**Trial-by-trial swaps in a 63-residue minibinder against an archaeal B12 binding domain protein**

The target is the B12 binding domain protein from Archaea.

Target sequence: MTSVLLIYPYFNNPHNRSSFRFPPLGLGYIAASLRNAGYDVDILDCTFMKREEALKKAKLAGADVVGIYSIVTMRNDSILFARHLRDSCGLLIAGGPLPSCDPVSFVNDFDVVVKGEGEHAMLELLGAYESGNDLQSVQGIVYRKRDNDRAKFSQNHAY

Starting binder: PLEEVEEVGKKYGLKFTDEEKEIIWQGYLYMKRLNPSVKTFEDFIKFLEEFFPYVVEYFKENR

Co-folded model of the target and the binder:
Amino acid sequence: MTSVLLIYPYFNNPHNRSSFRFPPLGLGYIAASLRNAGYDVDILDCTFMKREEALKKAKLAGADVVGIYSIVTMRNDSILFARHLRDSCGLLIAGGPLPSCDPVSFVNDFDVVVKGEGEHAMLELLGAYESGNDLQSVQGIVYRKRDNDRAKFSQNHAY
Amino acid sequence: PLEEVEEVGKKYGLKFTDEEKEIIWQGYLYMKRLNPSVKTFEDFIKFLEEFFPYVVEYFKENR
């Protein structure tokens, strides 16, 4: 059974003085969608963790596939996780609003960027990963093709 | 909608201010639209318990 870890690399001060704010509910929806398809999925929510603790826990999870959520304020932390986990998982995915609008800046540190809400693209991507198939038919992703170590981008149409 | 929020809140030991009721309800409506498995407000609370448990803890009565 392919294991998936979805990381929310938000490191906030305690919300003891703030009004309530939701986490990215869409990440939970992706997790639920993948579980319904039979994947072993966990979310690592870093909100109340120290960075060192979160990085250690992420590596100890030993997931086959890692998806990392990012927005503008989380860019550096999402890349920090990617570089920490690069050699310990088989597929490293970036998602969220920032990778969706600036995927090229993520493909050097990630294998794939999933654009938009991502639930269908994630399912197709994980199916291709398990089968050993290429990514050309997977809609809604951006990835770097290896060609003499030069980066090439392929952006499939999303419906 | 207020009645359902209060009913489920009692079942789960949660308390909401009037402003929080509106906020949590809008989160439920968003998730209900996206996720077919979330059909009721209670389904949304179960979803939060599973994936974002600190959200549920924020609303506990003795916070």
């Amino acid at each position: 059974m392919t294991s998936v870890l979805l990381i929310y690399p938000y490191f906030n001060n305690p919300h003891n003085r703030s009004s309530f704010r939701f986490p990215p509910l869409g990440l939970g929806y992706i997790a639920a969608s993948l579980r319904n398809a039979g994947y072993d999925v966990d979310i690592l929510d870093c909100t109340f963790m120290k960075r060192e603790e979160a990085l250690k826990k992420a590596k100890l999870a030993g997931a086959d596939v890692v998806g990392i959520y990012s927005i503008v304020t989380m860019r550096n932390d999402s890349i920090l996780f990617a570089r920490h986990l690069r050699d310990s998982c088989g597929l490293l995915i970036a998602g969220g609003p920032l990778p969706s609008c600036d995927p090229v800046s993520f493909v050097n540190d990630f294998d794939v960027v999933v654009k938009g809400e991502g639930e269908h693209a994630m399912l197709e991507l994980l199916g291709a990963y398990e089968s050993g198939n290429d990514l050309q038919s997977v809609q809604g992703i951006v990835y770097r093709k290896r060609d003499n170590d030069r980066a090439k981008f392929s952006q499939n149409h999303a419906y | 909608p207020l009645e359902e929020v209060e009913e489920v809140g009692k079942k789960y030991g949660l308390k909401f201010t009037d402003e929080e009721k509106e906020i949590i309800w809008q989160g439920y409506l968003y998730m209900k639209r996206l996720n077919p498995s979330v059909k009721t407000f209670e389904d949304f609370i179960k979803f939060l318990e599973e994936f974002f448990p600190y959200v549920v803890e924020y609303f506990k009565e003795n916070r």

Everything said here about structure or binding is computed; none of it has been measured.

Trial 1. The swap is Y30L, in helix 2 of the binder. In the starting design, which serves as the first current lead, Tyr30 rests against the target's Leu25. The variant comes out behind in the prediction, so Tyr30 stays. Leu30 makes only marginal contact with Leu25, and binder Phe47 loses its contact with target Tyr29. The likely reason is size: leucine is smaller than tyrosine and has no ring to lay against the target.

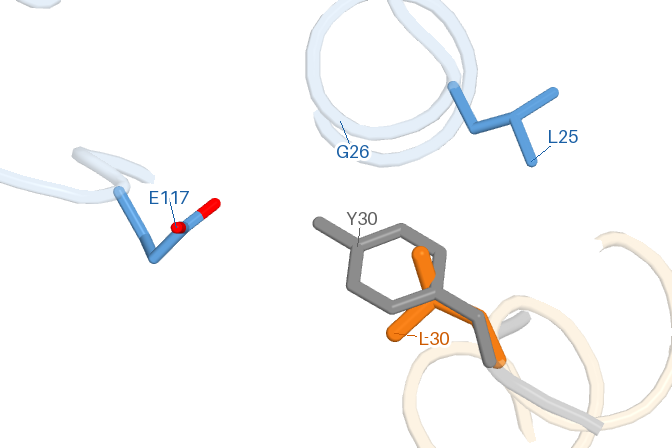
Close-up of Y30L with target residues Leu25, Gly26 and Glu117; the old side chain is gray, the new one orange and the target blue. These views use one predicted model apiece and draw its polar contacts as dashes; only those that persist from model to model count as bonds in the text.

Trial 2. E61W changes a loop residue near the binder's C-terminus. Glu61 has no steady contact with the target. The swap is predicted to boost binding, and Trp61 is carried forward in the current lead. The new side chain lies against target Asn12, Phe20, Arg21, Thr47 and Phe48, and hydrogen-bonds to the backbone of Ser19. Some neighbors shift: binder Phe52 loses Leu25, while Glu20 and Ile24 gain Phe20. A broad aromatic surface probably suits this partly aromatic patch better than a small charged group.

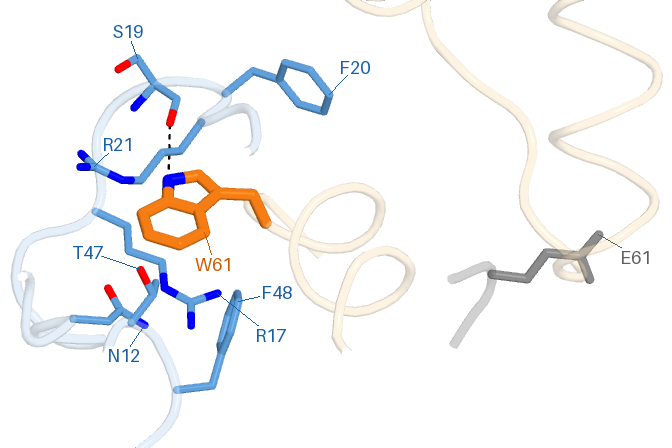
Close-up of E61W, with the old binder laid onto the new pose and target residues Asn12, Arg17, Ser19, Phe20, Arg21, Thr47 and Phe48.

Trial 3. E50D shortens an acidic side chain in helix 3. Glu50 forms a salt bridge with the target's Arg35. The prediction shows essentially no change, and the current lead keeps Glu50. Asp50 still pairs with Arg35, though binder Asn35 loses its contact with target Tyr29. Retaining the negative charge may be why so little changes.

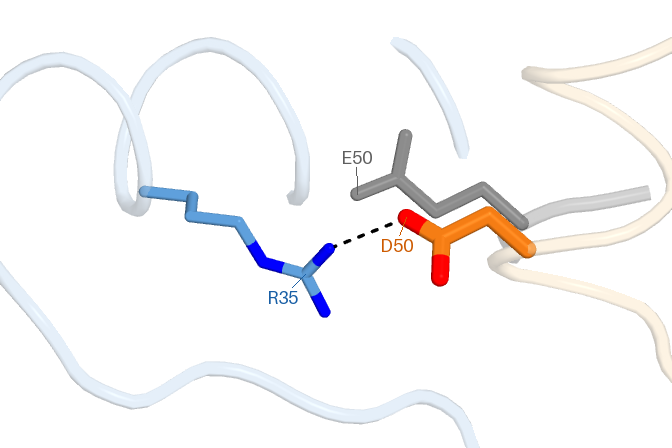
Close-up of E50D with target residue Arg35.

Trial 4. F44M replaces an aromatic residue in helix 3. Phe44 sits against target Phe22 and Leu25. Predicted binding drops sharply, and Phe44 is retained. Met44 keeps Phe22 but loses Leu25, and binder Met31 lets go of Tyr29. Binder Leu48 picks up Phe22 and Pro23, evidently without making up the difference. Methionine is oily too, so the loss probably reflects the missing aromatic ring.

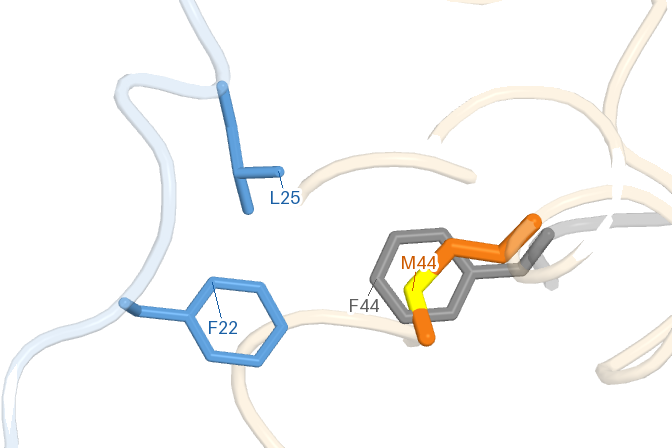
Close-up of F44M with target residues Phe22 and Leu25.

Trial 5. L34E puts an acidic side chain near the end of helix 2. Leu34 lies against target Tyr29, and its backbone hydrogen-bonds to the same residue. The variant falls far behind in the prediction, leaving the current lead unchanged. Glu34 retains both contacts, but binder Glu20 and Ile24 lose Phe20, and Glu57 loses Phe48. A likely cause is the cost of placing a charge where an oily side chain had covered Tyr29.

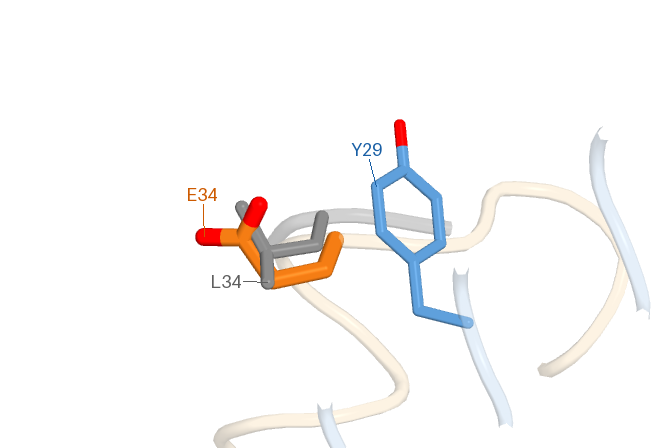
Close-up of L34E with target residue Tyr29.

Trial 6. F52V trims a loop residue between helices 3 and 4. Phe52 reaches target Pro23, Pro24, Gly28 and Ile43. The swap is predicted to diminish binding severely, and Phe52 stays. The model does not settle on a reliable placement for this variant, so no new contacts can be read from it. Valine is much smaller than phenylalanine, and probably cannot fill the same space.

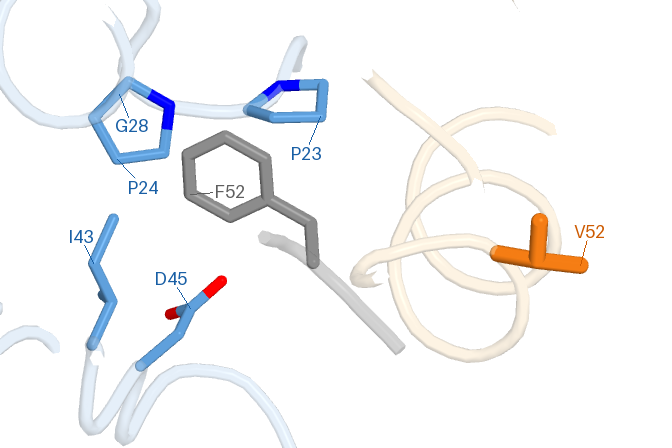
Close-up of F52V, with the variant laid onto the earlier design's pose and target residues Pro23, Pro24, Gly28, Ile43 and Asp45.

Trial 7. F51I changes the neighboring residue, at the end of helix 3. Phe51 touches target Ala31, Ala32, Arg35 and Ile43. The result is a plain step down in the prediction, and the current lead keeps Phe51. Ile51 holds Ala31 and Ile43 and adds Asp42, but loses Ala32 and Arg35. Binder Tyr30 also moves from Leu25 to Tyr29 and hydrogen-bonds to target Glu119. Isoleucine's smaller, non-aromatic side chain likely covers this surface less well.

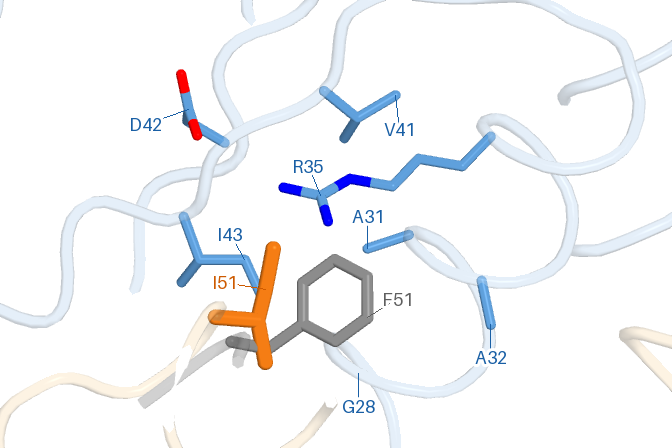
Close-up of F51I with target residues Gly28, Ala31, Ala32, Arg35, Val41, Asp42 and Ile43.

Trial 8. E57L exchanges an acidic residue in helix 4 for an oily one. Glu57 lies against the target's Phe48. Predicted binding is about level with the current lead, which stands. Leu57 keeps the Phe48 contact, while binder Tyr54 gives up its own contact with that residue. Any benefit from the oilier side chain may be offset by that loss.

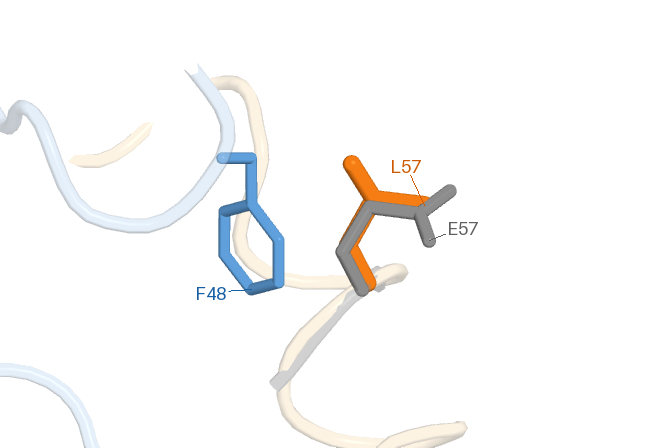
Close-up of E57L with target residue Phe48.

Trial 9. N35K alters the loop after helix 2. Asn35 touches target Tyr29. The outcome is a near tie, so Asn35 remains. Lys35 still meets Tyr29 and also reaches Ala32. The longer side chain gains contact, but its positive charge adds no recorded salt bridge, which may explain the flat result.

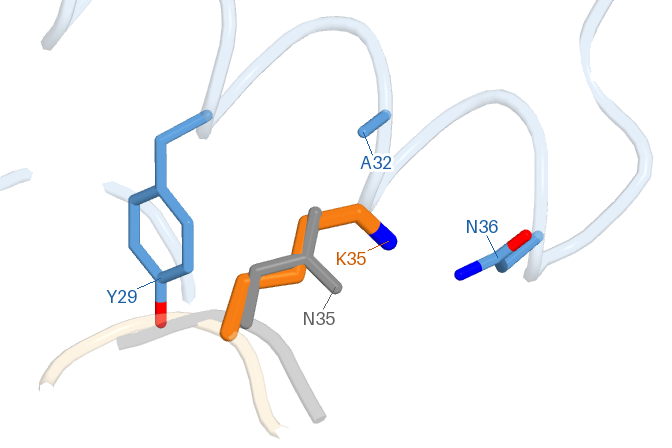
Close-up of N35K with target residues Tyr29, Ala32 and Asn36.

Trial 10. E20Q removes a negative charge from helix 2 at almost constant size. Glu20 rests against target Phe20. The variant comes out behind in the prediction, and Glu20 is kept. Gln20 still touches Phe20. Elsewhere, binder Trp61 loses that same phenylalanine while Asn62 gains it. The contacts at the swapped position do not explain the decline.

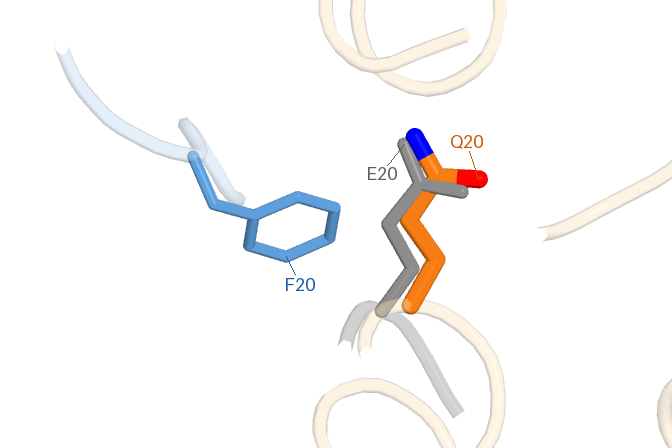
Close-up of E20Q with target residue Phe20.

Trial 11. Y54S replaces a large aromatic residue in helix 4 with a small polar one. In the current lead, Tyr54 lies against target Phe48. The swap comes out ahead in the prediction, and Ser54 joins Trp61 in the current lead. Its side chain hydrogen-bonds to target Asp45 and Thr47, its backbone hydrogen-bonds to Asp45, and it touches Thr47 and Phe48. Binder Glu20 and Ile24 lose Phe20, and Tyr58 loses Arg21. A small polar side chain probably suits the polar groups here better than a bulky ring.

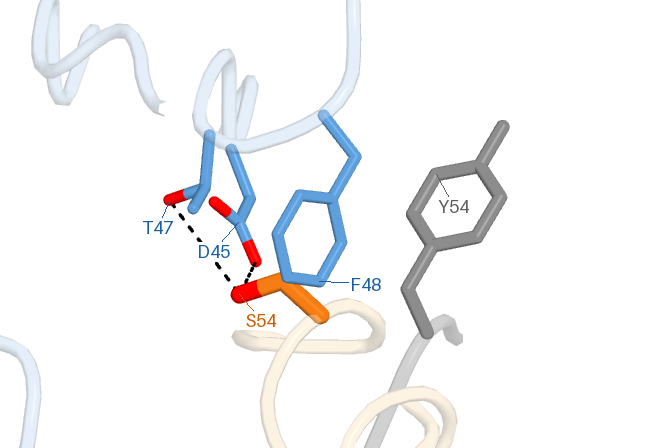
Close-up of Y54S with target residues Asp45, Thr47 and Phe48.

Trial 12. G27K adds a long, charged side chain to helix 2. Gly27 makes only slight contact with target Phe22 and Leu25. Binding is predicted to be much the same, and the current lead keeps Gly27. Lys27 lies against both residues; binder Val55 gains Phe22 and Tyr58 gains Phe48. In exchange, Ile23 loses Phe20 and Phe22, and Ile24 loses Phe22. These gains and losses may roughly cancel.

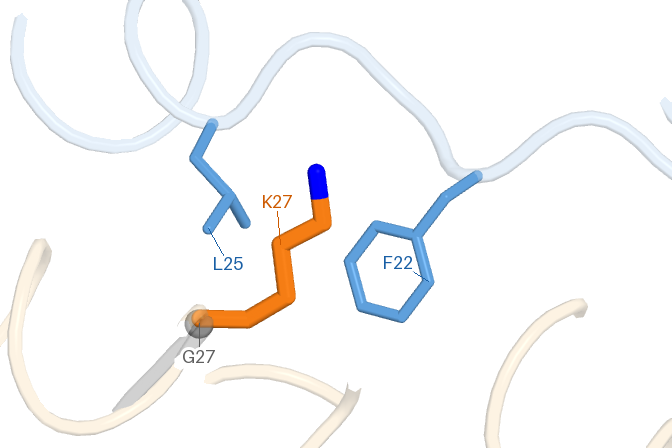
Close-up of G27K with target residues Phe22 and Leu25.

Trial 13. E50D is tried again, now with Ser54 in place. Glu50 forms a salt bridge with target Arg35 and lies against it, but also sits near the like-charged Asp42. This time the swap is predicted to diminish binding, and Glu50 stays. Asp50 keeps the salt bridge but loses the additional packing against Arg35; the close approach to Asp42 also disappears. The shorter side chain may cover Arg35 less well, though the contacts do not settle why the same swap was neutral before.

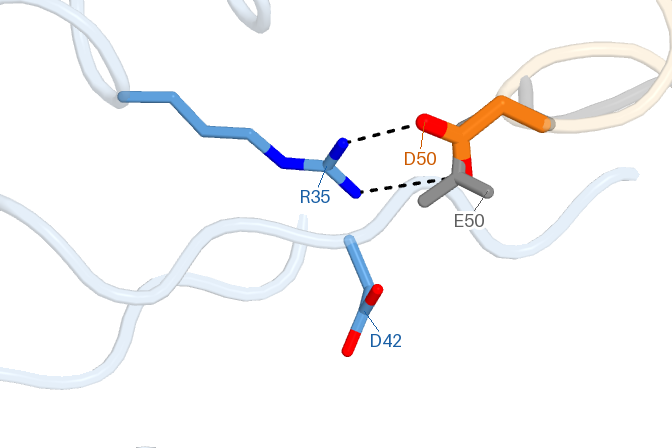
Close-up of E50D with target residues Arg35 and Asp42.

Trial 14. N35F places an aromatic residue in the loop after helix 2. Asn35 again touches target Tyr29. The prediction barely separates the variant from the current lead, which is unchanged. Phe35 meets Tyr29 and Ala32. The added contact brings no clear gain; the ring may be bulkier than this spot can use.

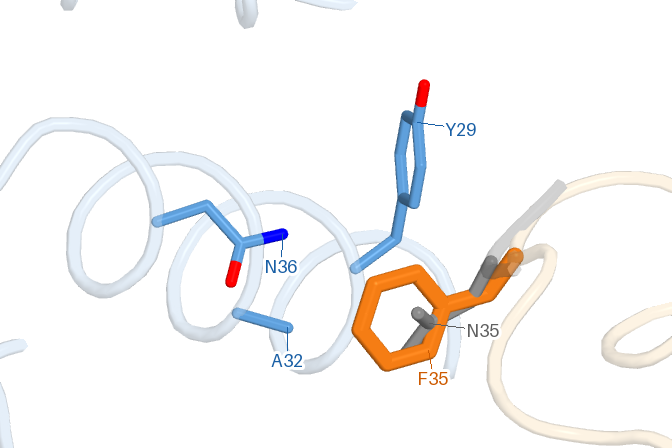
Close-up of N35F with target residues Tyr29, Ala32 and Asn36.

Trial 15. N35L tests a smaller oily side chain at the same loop position, where Asn35 touches target Tyr29. It is predicted to boost binding, and Leu35 joins Ser54 and Trp61 in the current lead. Leu35 meets Tyr29 and Ala32, the same pair reached by lysine and phenylalanine, so the contact list alone does not explain the gain. One possibility is that leucine combines an oily surface with modest size, without lysine's charge or phenylalanine's bulk.

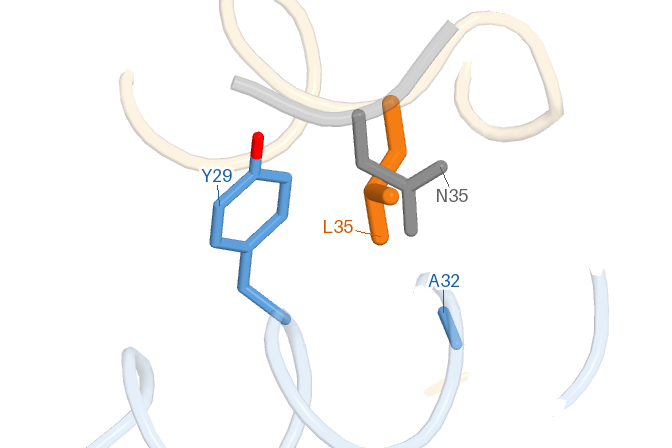
Close-up of N35L with target residues Tyr29 and Ala32.

Trial 16. E50K reverses the charge in helix 3. Glu50 pairs with and lies against target Arg35, with Asp42 close by as a like charge. The outcome is level in the prediction, and Glu50 remains. Lys50 forms a salt bridge with Asp42 but now sits near the like-charged Arg35. One favorable and one unfavorable pairing have changed places, which may account for the balance.

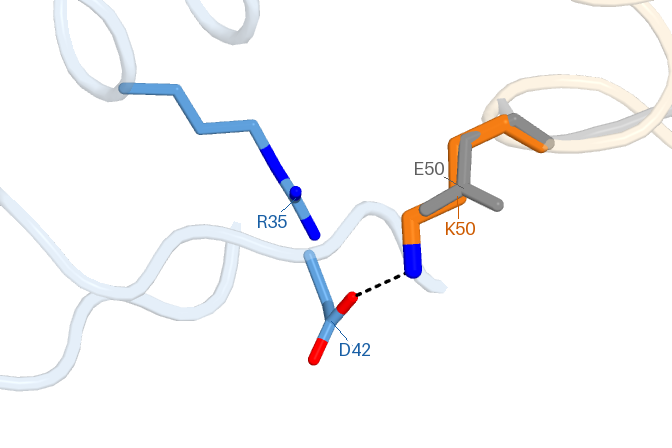
Close-up of E50K with target residues Arg35 and Asp42.

The overall best design is therefore the starting binder with N35L + Y54S + E61W. It is predicted to bind far better than the start, and its modelled interface is confident.

Final binder: PLEEVEEVGKKYGLKFTDEEKEIIWQGYLYMKRLLPSVKTFEDFIKFLEEFFPSVVEYFKWNR

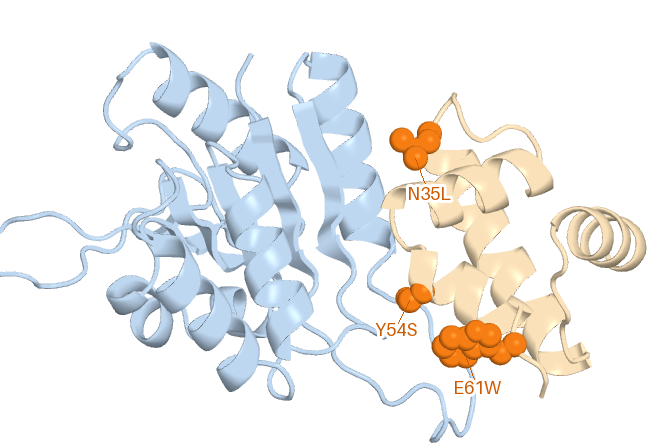
The whole final complex, with the target pale blue, the binder pale orange and the side chains that differ from the start shown as orange spheres.

What this target wants from a binder, as far as the predictions go, is a largely oily and aromatic surface with polar groups in selected places. Phe44, Phe51 and Phe52 carry much of the interface, meeting a target surface that includes Phe22, Leu25, Ala31 and Ile43. The smaller or non-aromatic replacements tried there all fare worse, most severely at 44 and 52. Tyr30 also outperforms leucine beside Leu25.

Near target Tyr29, the predictions favor leucine at 34 and 35. Glutamate at 34 is strongly disfavored, while lysine and phenylalanine at 35 merely match asparagine. At 54, serine is preferred over tyrosine, with hydrogen bonds to Asp45 and Thr47. At 61, tryptophan is preferred over glutamate; in the final model it lies against Pro14 and Phe48.

Charge calls for more caution. Position 50 faces both Arg35 and Asp42: glutamate is a sound choice, lysine is level with it, and aspartate is neutral in one background and worse in another. Glutamate is favored over glutamine at 20 for reasons the contacts leave open. Positions 27 and 57 tolerate the swaps tried without clear benefit.

The main things to avoid are trimming the central aromatics, putting an acidic group at 34, and assuming that an extra contact must mean stronger predicted binding.